# Designing a nanobody against a bacterial DUF4440 domain-containing protein

Target, a DUF4440 domain-containing protein from Bacteria: MKVKVLSIKPLTEDVAIVLTASGAGKDATIRYEKLQTLMMIRRSDRWTCAAFQNTDMSPRAKSLYNSSQ

Starting design, a nanobody (both chains are numbered sequentially as shown): QVQLVESGGGSVQAGGSLRLSCAASGQTNKVYAYGWFRQAPGKEREGVAALNILLDATYYADSVKGRFTVSLDNAKNTVYLQMNSLKPEDTALYYCAASKKVDVPGVRAEDFDYWGQGTQVTVSA

Predicted starting complex, target first:
């Protein structure tokens, strides 16, 4: 399984939203199929995941993202 | 890199409907969002509707919610704006826009990289 960070959006100094894509396959043939949204919170200079959502890409999203990689 | 051509504008009486089209060409396989914006005479440009393809999400300005629908025909690389229950306040030059950003969260003009020349919509009382 491979994970790629798509964006990191700071909401405050101590809160960020991270969007990732994940997929299966070997080397350059990774096929991305899922999106993750992570709410990351900093406490005492450590970042932890406070919330997590894992969803399937729509067929349109899969086609677009994998063709542009 | 991405070309956008709007069509379907025109004149209509209040309460009527119009469907705008935006034909996209060029590097469309790198476009993750499309949007519609409008500018009336003497007013600032405002966001109307947007579609984020990766997130499978649509966004609407409050003033058009429930009346306008944005959609995408992937096979034709064409974005539509269906405008129902039109009001004189909807009179404006309507622009299609596209973004290569994966995380466009709404209808902010700053998030869009490519723009069409616009199509006029005029709604008479």

Nothing here has been measured in a laboratory: the structures and the outcomes alike are computed predictions.

## 1. Y32->V + L55->M

The first round edits two binder loops at once, Y32->V in CDR1 and L55->M in CDR2, and the pair is predicted to bind more weakly than the starting design. The template stays as it was. The model does not settle on a trustworthy placement for either version, so there are no dependable contacts to compare. One plausible reason is that valine gives up the aromatic ring of Y32, while L55->M merely swaps one oily side chain for another. The round does not separate the two edits.

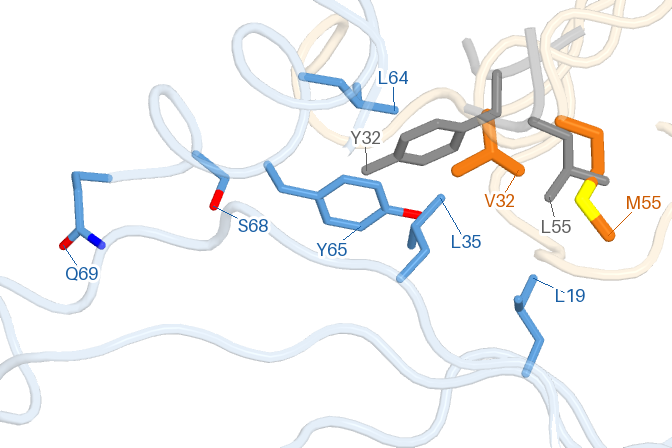
Close-up of Y32->V and L55->M, with the old side chains in gray, the new ones in orange and the target's residues, among them L19, L35, L64 and Y65, in blue. Each close-up shows one of several predicted models, with close polar atoms joined by dashes; the text counts only contacts that most of the models share.

## 2. V102->K + D103->Q

Both edits fall side by side in CDR3: V102->K puts a positive charge where there was a small oily side chain, and D103->Q removes a negative one. The double variant ranks lower in the predictions, and the template is kept. Again neither version has a reliable pose, so contacts cannot explain the result. Charge offers a tentative reason: the two edits together make the loop more positive, and the target carries many lysines and arginines of its own. Which edit does the harm is not known.

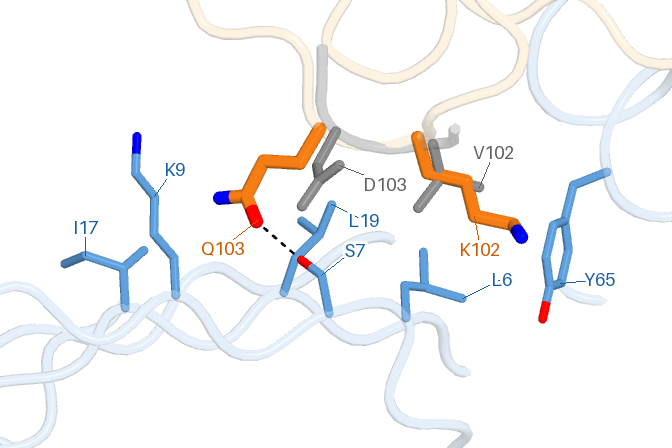
Close-up of V102->K and D103->Q, with the target's L6, S7, K9, I17, L19 and Y65 drawn.

## 3. V31->S + D56->N

V31->S in CDR1 trades an oily side chain for a small polar one, and D56->N in CDR2 keeps the size of the side chain but drops its charge. Together they leave predicted binding about where it was, and the template does not change. There is still no dependable pose on either side of the comparison. The result gives no sign that V31 matters much in this template, though two opposing effects could also cancel out.

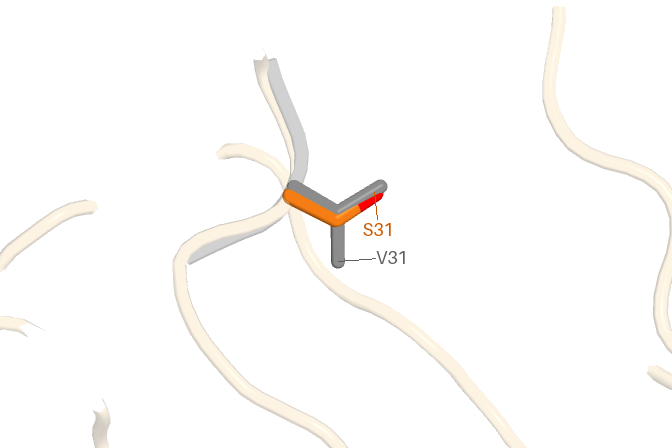
Close-up of V31->S, where no target residue is close enough to be drawn.

## 4. V31->Y

This round makes a single edit, V31->Y in CDR1, which replaces a small oily side chain with a large aromatic one. It is predicted to strengthen binding, and the variant becomes the new template. Before the edit, residue 31 had no contact that could be trusted; afterward, Y31 makes a marginal contact with the target's L64. So slight a touch hardly accounts for the gain. Tyrosine's greater size and aromatic ring may help indirectly, but the contacts do not show how.

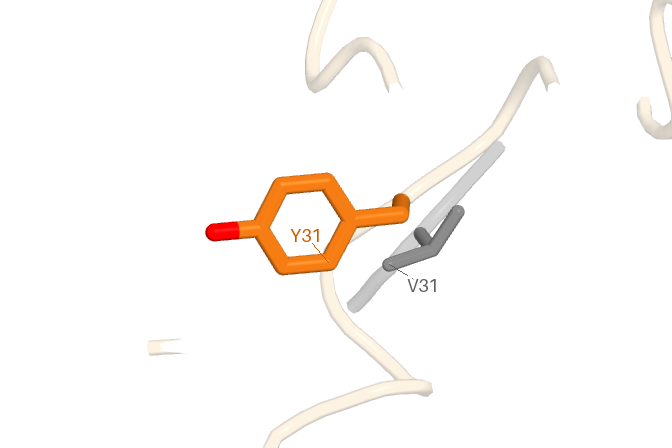
Close-up of V31->Y, where no target residue is close enough to be drawn.

## 5. Y31->S + Y32->I + L51->P + I53->D

Four edits arrive together, Y31->S and Y32->I in CDR1 with L51->P and I53->D in CDR2, and the variant scores far below the template in the predictions. The template stays. In its modelled pose, the binder's Y32 lies against the target's L64 and Y65 and hydrogen-bonds to S68, all on one helix. I53 rests on R60 and L64 of that same helix, while Y31 and L51 make only fleeting contacts with L64 and R60. None of this survives as a trustworthy pose in the variant. The likely reason is the loss of oily and aromatic surface facing the helix, but the round cannot divide the blame among four edits.

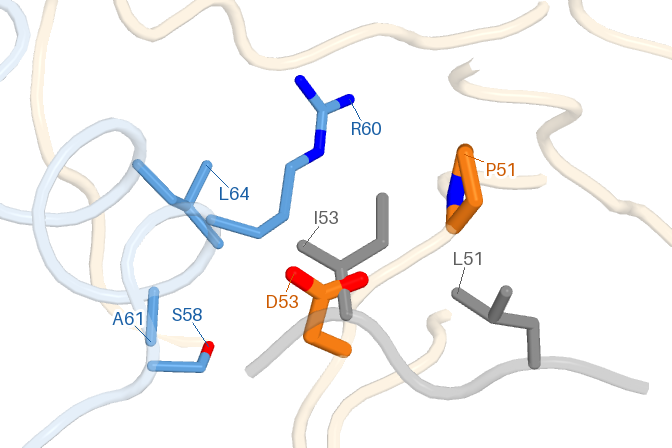
Close-up of L51->P and I53->D, with the target's S58, R60, A61 and L64 drawn.

## 6. Y31->V + P105->T

Y31->V returns that CDR1 position to its original residue, and P105->T brings a hydroxyl group into CDR3. Predicted binding is essentially unchanged, so the template remains in place. V31 keeps the same faint contact with the target's L64 that Y31 had. At position 105, a glancing touch on the target's K9 becomes a hydrogen bond to it. That bond brings no visible benefit, perhaps because a single polar contact adds little here, or because a small gain is offset by the loss of Y31.

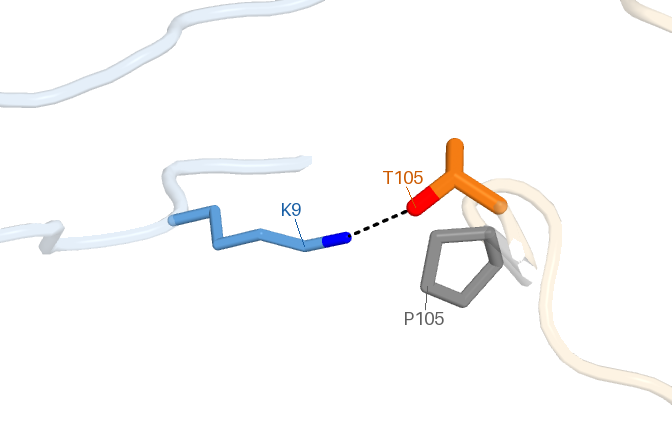
Close-up of P105->T, with the target's K9 drawn.

## 7. Y32->W

One aromatic residue replaces another in CDR1 with the single edit Y32->W. The variant is predicted to bind more weakly, and the template is retained. Y32 had packed against the target's L64 and Y65 and formed a hydrogen bond to S68; with W32, the model no longer finds a placement it can stand behind. Tryptophan is bulkier than tyrosine, so it may not fit with the neighboring side chains as they are in this template. Since this edit is made alone, the loss belongs to it, at least in this setting.

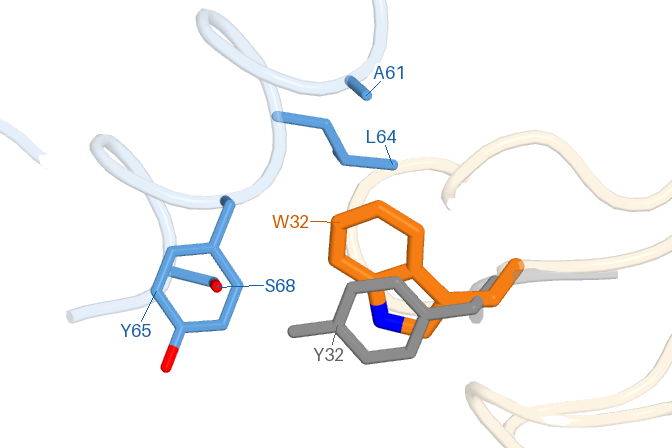
Close-up of Y32->W, with the target's A61, L64, Y65 and S68 drawn.

## 8. N29->D + L51->K + I53->K + D103->W

This round spans all three loops: N29->D in CDR1, L51->K and I53->K in CDR2, and D103->W in CDR3. The variant ranks far lower in the predictions, leaving the template untouched. The template's I53 packs on the target's R60 and L64, its D103 packs on S7 and hydrogen-bonds to it, and N29 and L51 have only light contacts with the target helix. The variant has no reliable pose. Charge is a reasonable suspect, because two new lysines would sit near the target's positively charged R60. The other edits may contribute too.

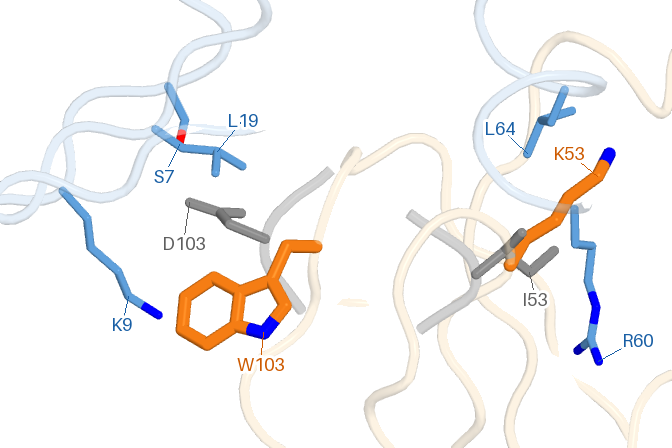
Close-up of I53->K and D103->W, the variant laid onto the earlier design's pose, with the target's S7, K9, L19, R60 and L64 drawn.

## 9. L51->W + D103->A

L51->W enlarges a CDR2 side chain, and D103->A cuts a CDR3 aspartate back to a small, uncharged stub. The pair is predicted to weaken binding by a wide margin, and the template carries on. L51 had only brushed the target's R60, whereas D103 had both packed against S7 and hydrogen-bonded to it. Alanine's side chain cannot form a hydrogen bond, which may explain part of the drop. The bulk of W51 could matter as well, and no trustworthy pose remains to settle the question.

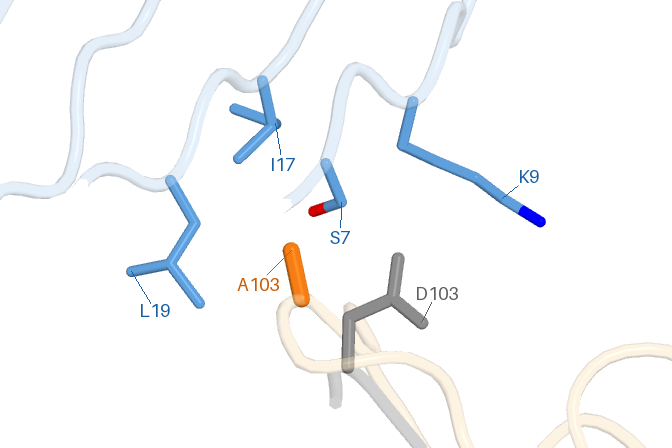
Close-up of D103->A, with the target's S7, K9, I17 and L19 drawn.

## 10. Y32->W + L54->M + P105->T + D113->A

Two edits tried earlier, Y32->W and P105->T, return here beside L54->M in CDR2 and D113->A in CDR3. The combination is predicted to bind far more tightly, and it becomes the new template. W32 now packs on the target's A61, L64 and Y65, without the hydrogen bond to S68 that Y32 had made. M54 keeps L54's contacts with L35 and Y65 and adds L6 and M57. T105 only grazes K9, as P105 did, and residue 113 has no lasting contact before or after. Since W32 alone lost ground, its new neighbors seem to matter; methionine's long, flexible, oily side chain may help it fit, though no variant isolates that effect.

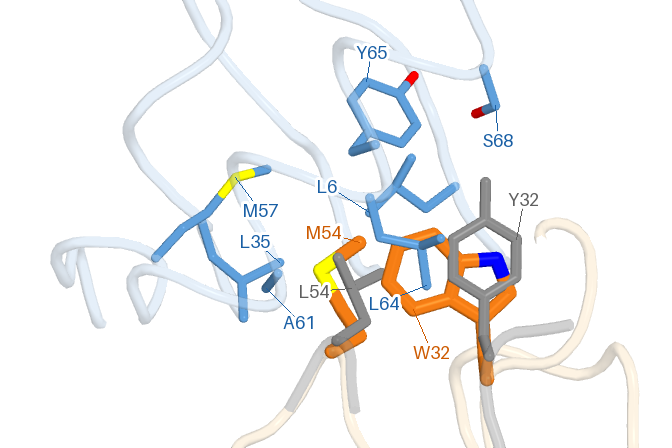
Close-up of Y32->W and L54->M, with the target's L6, L35, M57, A61, L64, Y65 and S68 drawn.

## 11. W32->I + V102->F

W32->I swaps the large CDR1 aromatic for a smaller, branched oily side chain, while V102->F does nearly the reverse in CDR3. The variant scores far below the template in the predictions and is not carried forward. W32 had covered the target's A61, L64 and Y65, and V102 had packed on L6; the variant has no dependable pose. Isoleucine is oily but lacks a broad aromatic ring, which may be what the helix surface is missing. Whether F102 helps or hurts cannot be told from this pair.

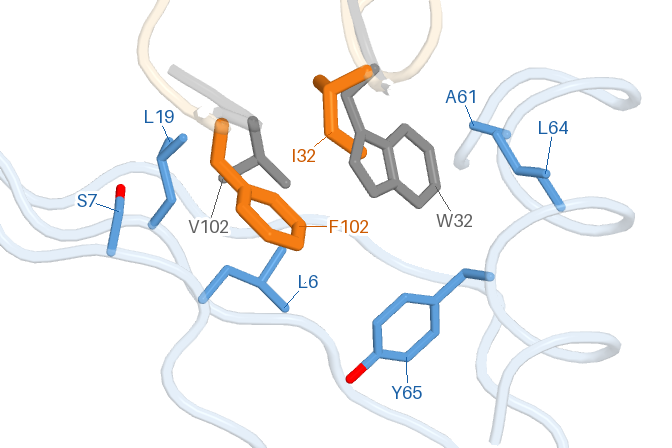
Close-up of W32->I and V102->F, the variant laid onto the earlier design's pose, with the target's L6, S7, L19, A61, L64 and Y65 drawn.

## 12. A109->R

A single CDR3 edit, A109->R, replaces a tiny side chain with a long, positively charged one. The predictions put the variant level with the template, which is kept. Neither A109 nor R109 holds a steady contact with the target. That fits the flat result: a side chain that does not meet the target has little direct means of changing the interface.

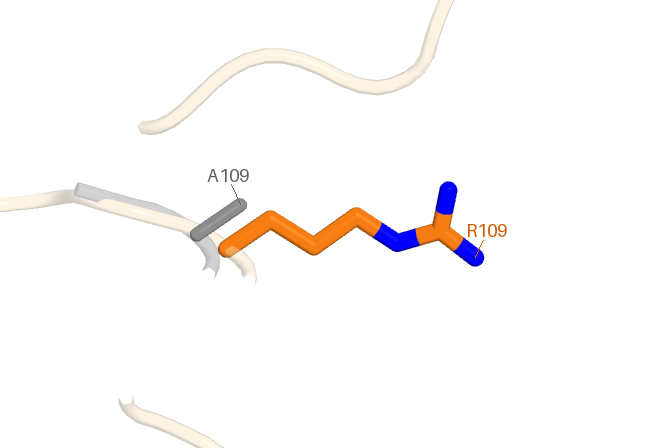
Close-up of A109->R, where no target residue is close enough to be drawn.

## 13. Y31->I + I53->Q + L55->D + D56->Q

One CDR1 edit, Y31->I, joins three in CDR2: I53->Q, L55->D and D56->Q. The set is predicted to weaken binding greatly, so the template holds. In the template, I53 packs on the target's R60 and L64, L55 on L19, and D56 on S58, with Y31 adding a bare touch on L64. The variant leaves no pose to trust. The plainest inference is that polar or charged groups at 53 and 55 are poor partners for the target's leucines, though the separate contributions remain unknown.

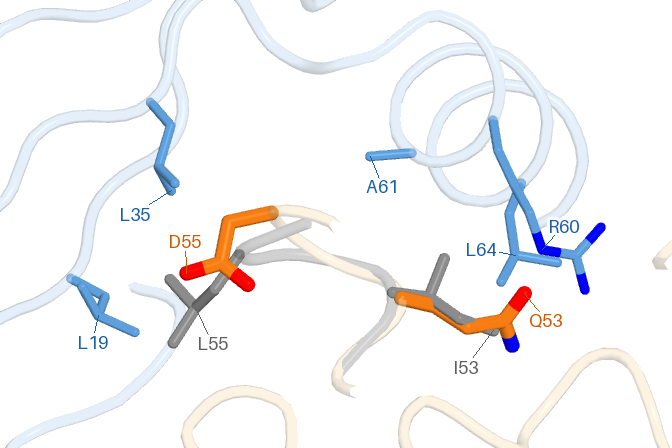
Close-up of I53->Q and L55->D, the variant laid onto the earlier design's pose, with the target's L19, L35, R60, A61 and L64 drawn.

## 14. D56->N + V102->P + D103->E + T105->D

D56->N removes a charge from CDR2, and three edits reshape CDR3: V102->P, D103->E and T105->D. The variant ranks far lower in the predictions, and the template stays. Here D103 is well anchored: it packs on the target's S7 and K9, hydrogen-bonds to S7, and makes a further hydrogen bond to K9 through its own backbone. V102 packs on L6, D56 on S58, and T105 lightly meets K9. All these contacts lose their reliable footing. D103->E keeps the charge but lengthens the side chain, so size may matter at that position; with four edits at once, this is only a possibility.

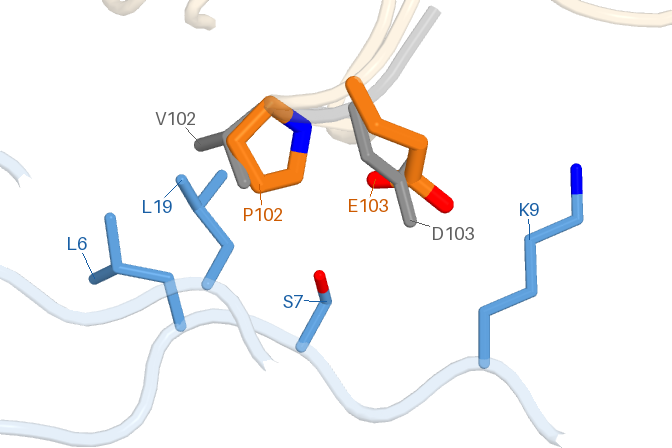
Close-up of V102->P and D103->E, with the target's L6, S7, K9 and L19 drawn.

## 15. K100->R

K100->R exchanges one positively charged CDR3 side chain for another. Predicted binding hardly moves, and the template is unchanged. Neither residue has a steady contact with the target. With the charge preserved and no partner on the target's side, the edit gives the interface little to respond to.

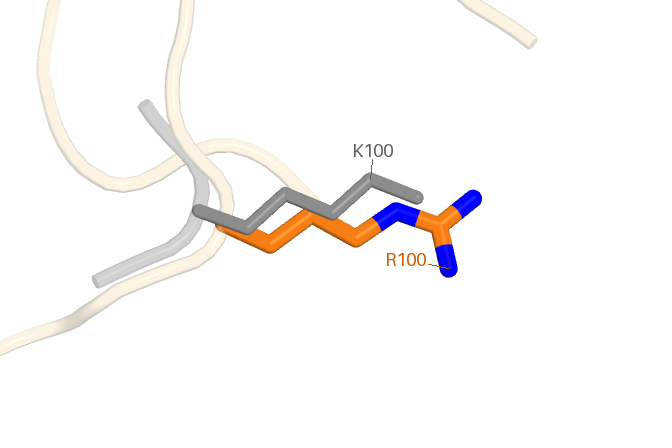
Close-up of K100->R, where no target residue is close enough to be drawn.

## 16. L51->E + V102->Y

L51->E introduces a negative charge in CDR2, and V102->Y places a larger aromatic side chain in CDR3. Together they are predicted to strengthen binding, and the variant becomes the template. L51 had no steady contact in the previous template, but E51 forms a salt bridge with the target's R60. Y102 keeps V102's packing on L6 and extends it to Y65. Opposite charges at 51 and a wider aromatic surface at 102 both offer sensible reasons for the gain, but the round does not show how much each contributes.

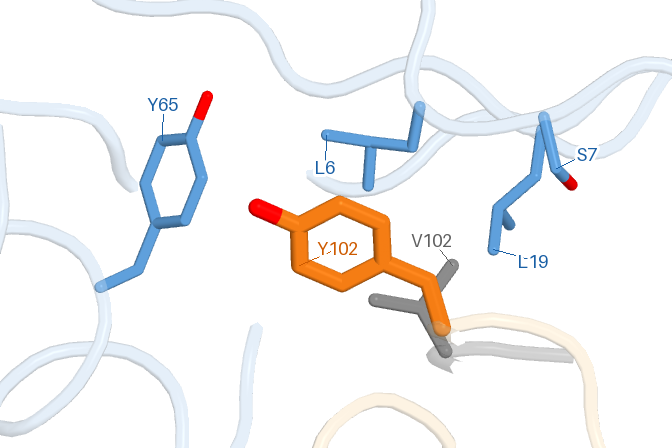
Close-up of V102->Y, with the target's L6, S7, L19 and Y65 drawn.

## The design that ranks highest

The variant from round 16 is the overall best, and it is predicted to bind far more tightly than the starting design. It carries V31->Y + Y32->W + L51->E + L54->M + V102->Y + P105->T + D113->A. Its modelled interface deserves moderate confidence, not certainty.

Final design: QVQLVESGGGSVQAGGSLRLSCAASGQTNKYWAYGWFRQAPGKEREGVAAENIMLDATYYADSVKGRFTVSLDNAKNTVYLQMNSLKPEDTALYYCAASKKYDVTGVRAEDFAYWGQGTQVTVSA

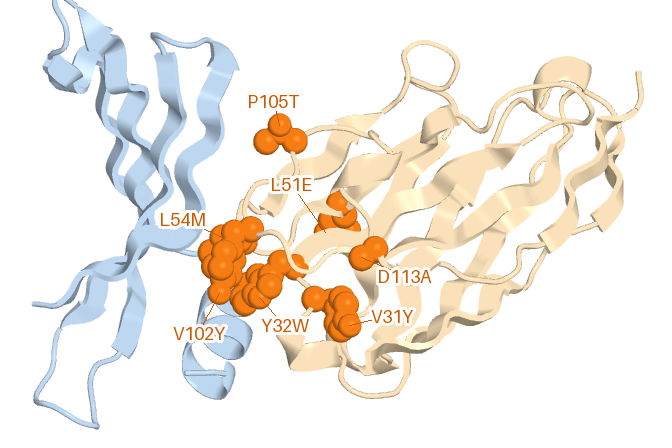
The whole final complex, with the target in pale blue, the binder in pale orange and the side chains that differ from the start as orange spheres.

## What this target wants from a binder

The predictions favor an oily and aromatic patch laid over the target's helix and neighboring strands, framed by a few well-placed polar and negative groups. Position 32 calls for a large aromatic side chain: valine and isoleucine appear only in losing variants. Tryptophan is the choice in the final design, but it lost when tried alone, so it seems to depend on its surroundings.

In CDR2, oily side chains suit 53, 54 and 55, where they meet R60 and L64, the L6, L35, M57 and Y65 group, and L19, respectively. Polar or charged replacements at 53 and 55 appear only in variants that fall far behind, always alongside other edits. Negative charge suits the surroundings of R60: in the final model, both E51 and D56 form salt bridges with it. Lysine at 51 or 53 is best avoided, though the two were only tested together.

In CDR3, tyrosine at 102 covers L6 and Y65. Aspartate at 103 looks worth keeping for its contacts with S7 and K9, since glutamine, tryptophan, alanine and glutamate all sit in losing variants, though never alone. Threonine at 105 can hydrogen-bond to K9, but its benefit is unproven. Positions 100 and 109 tolerate the single changes tried and offer little leverage. Tyrosine at 31 helped when introduced, yet its direct contact is slight, so its role remains uncertain.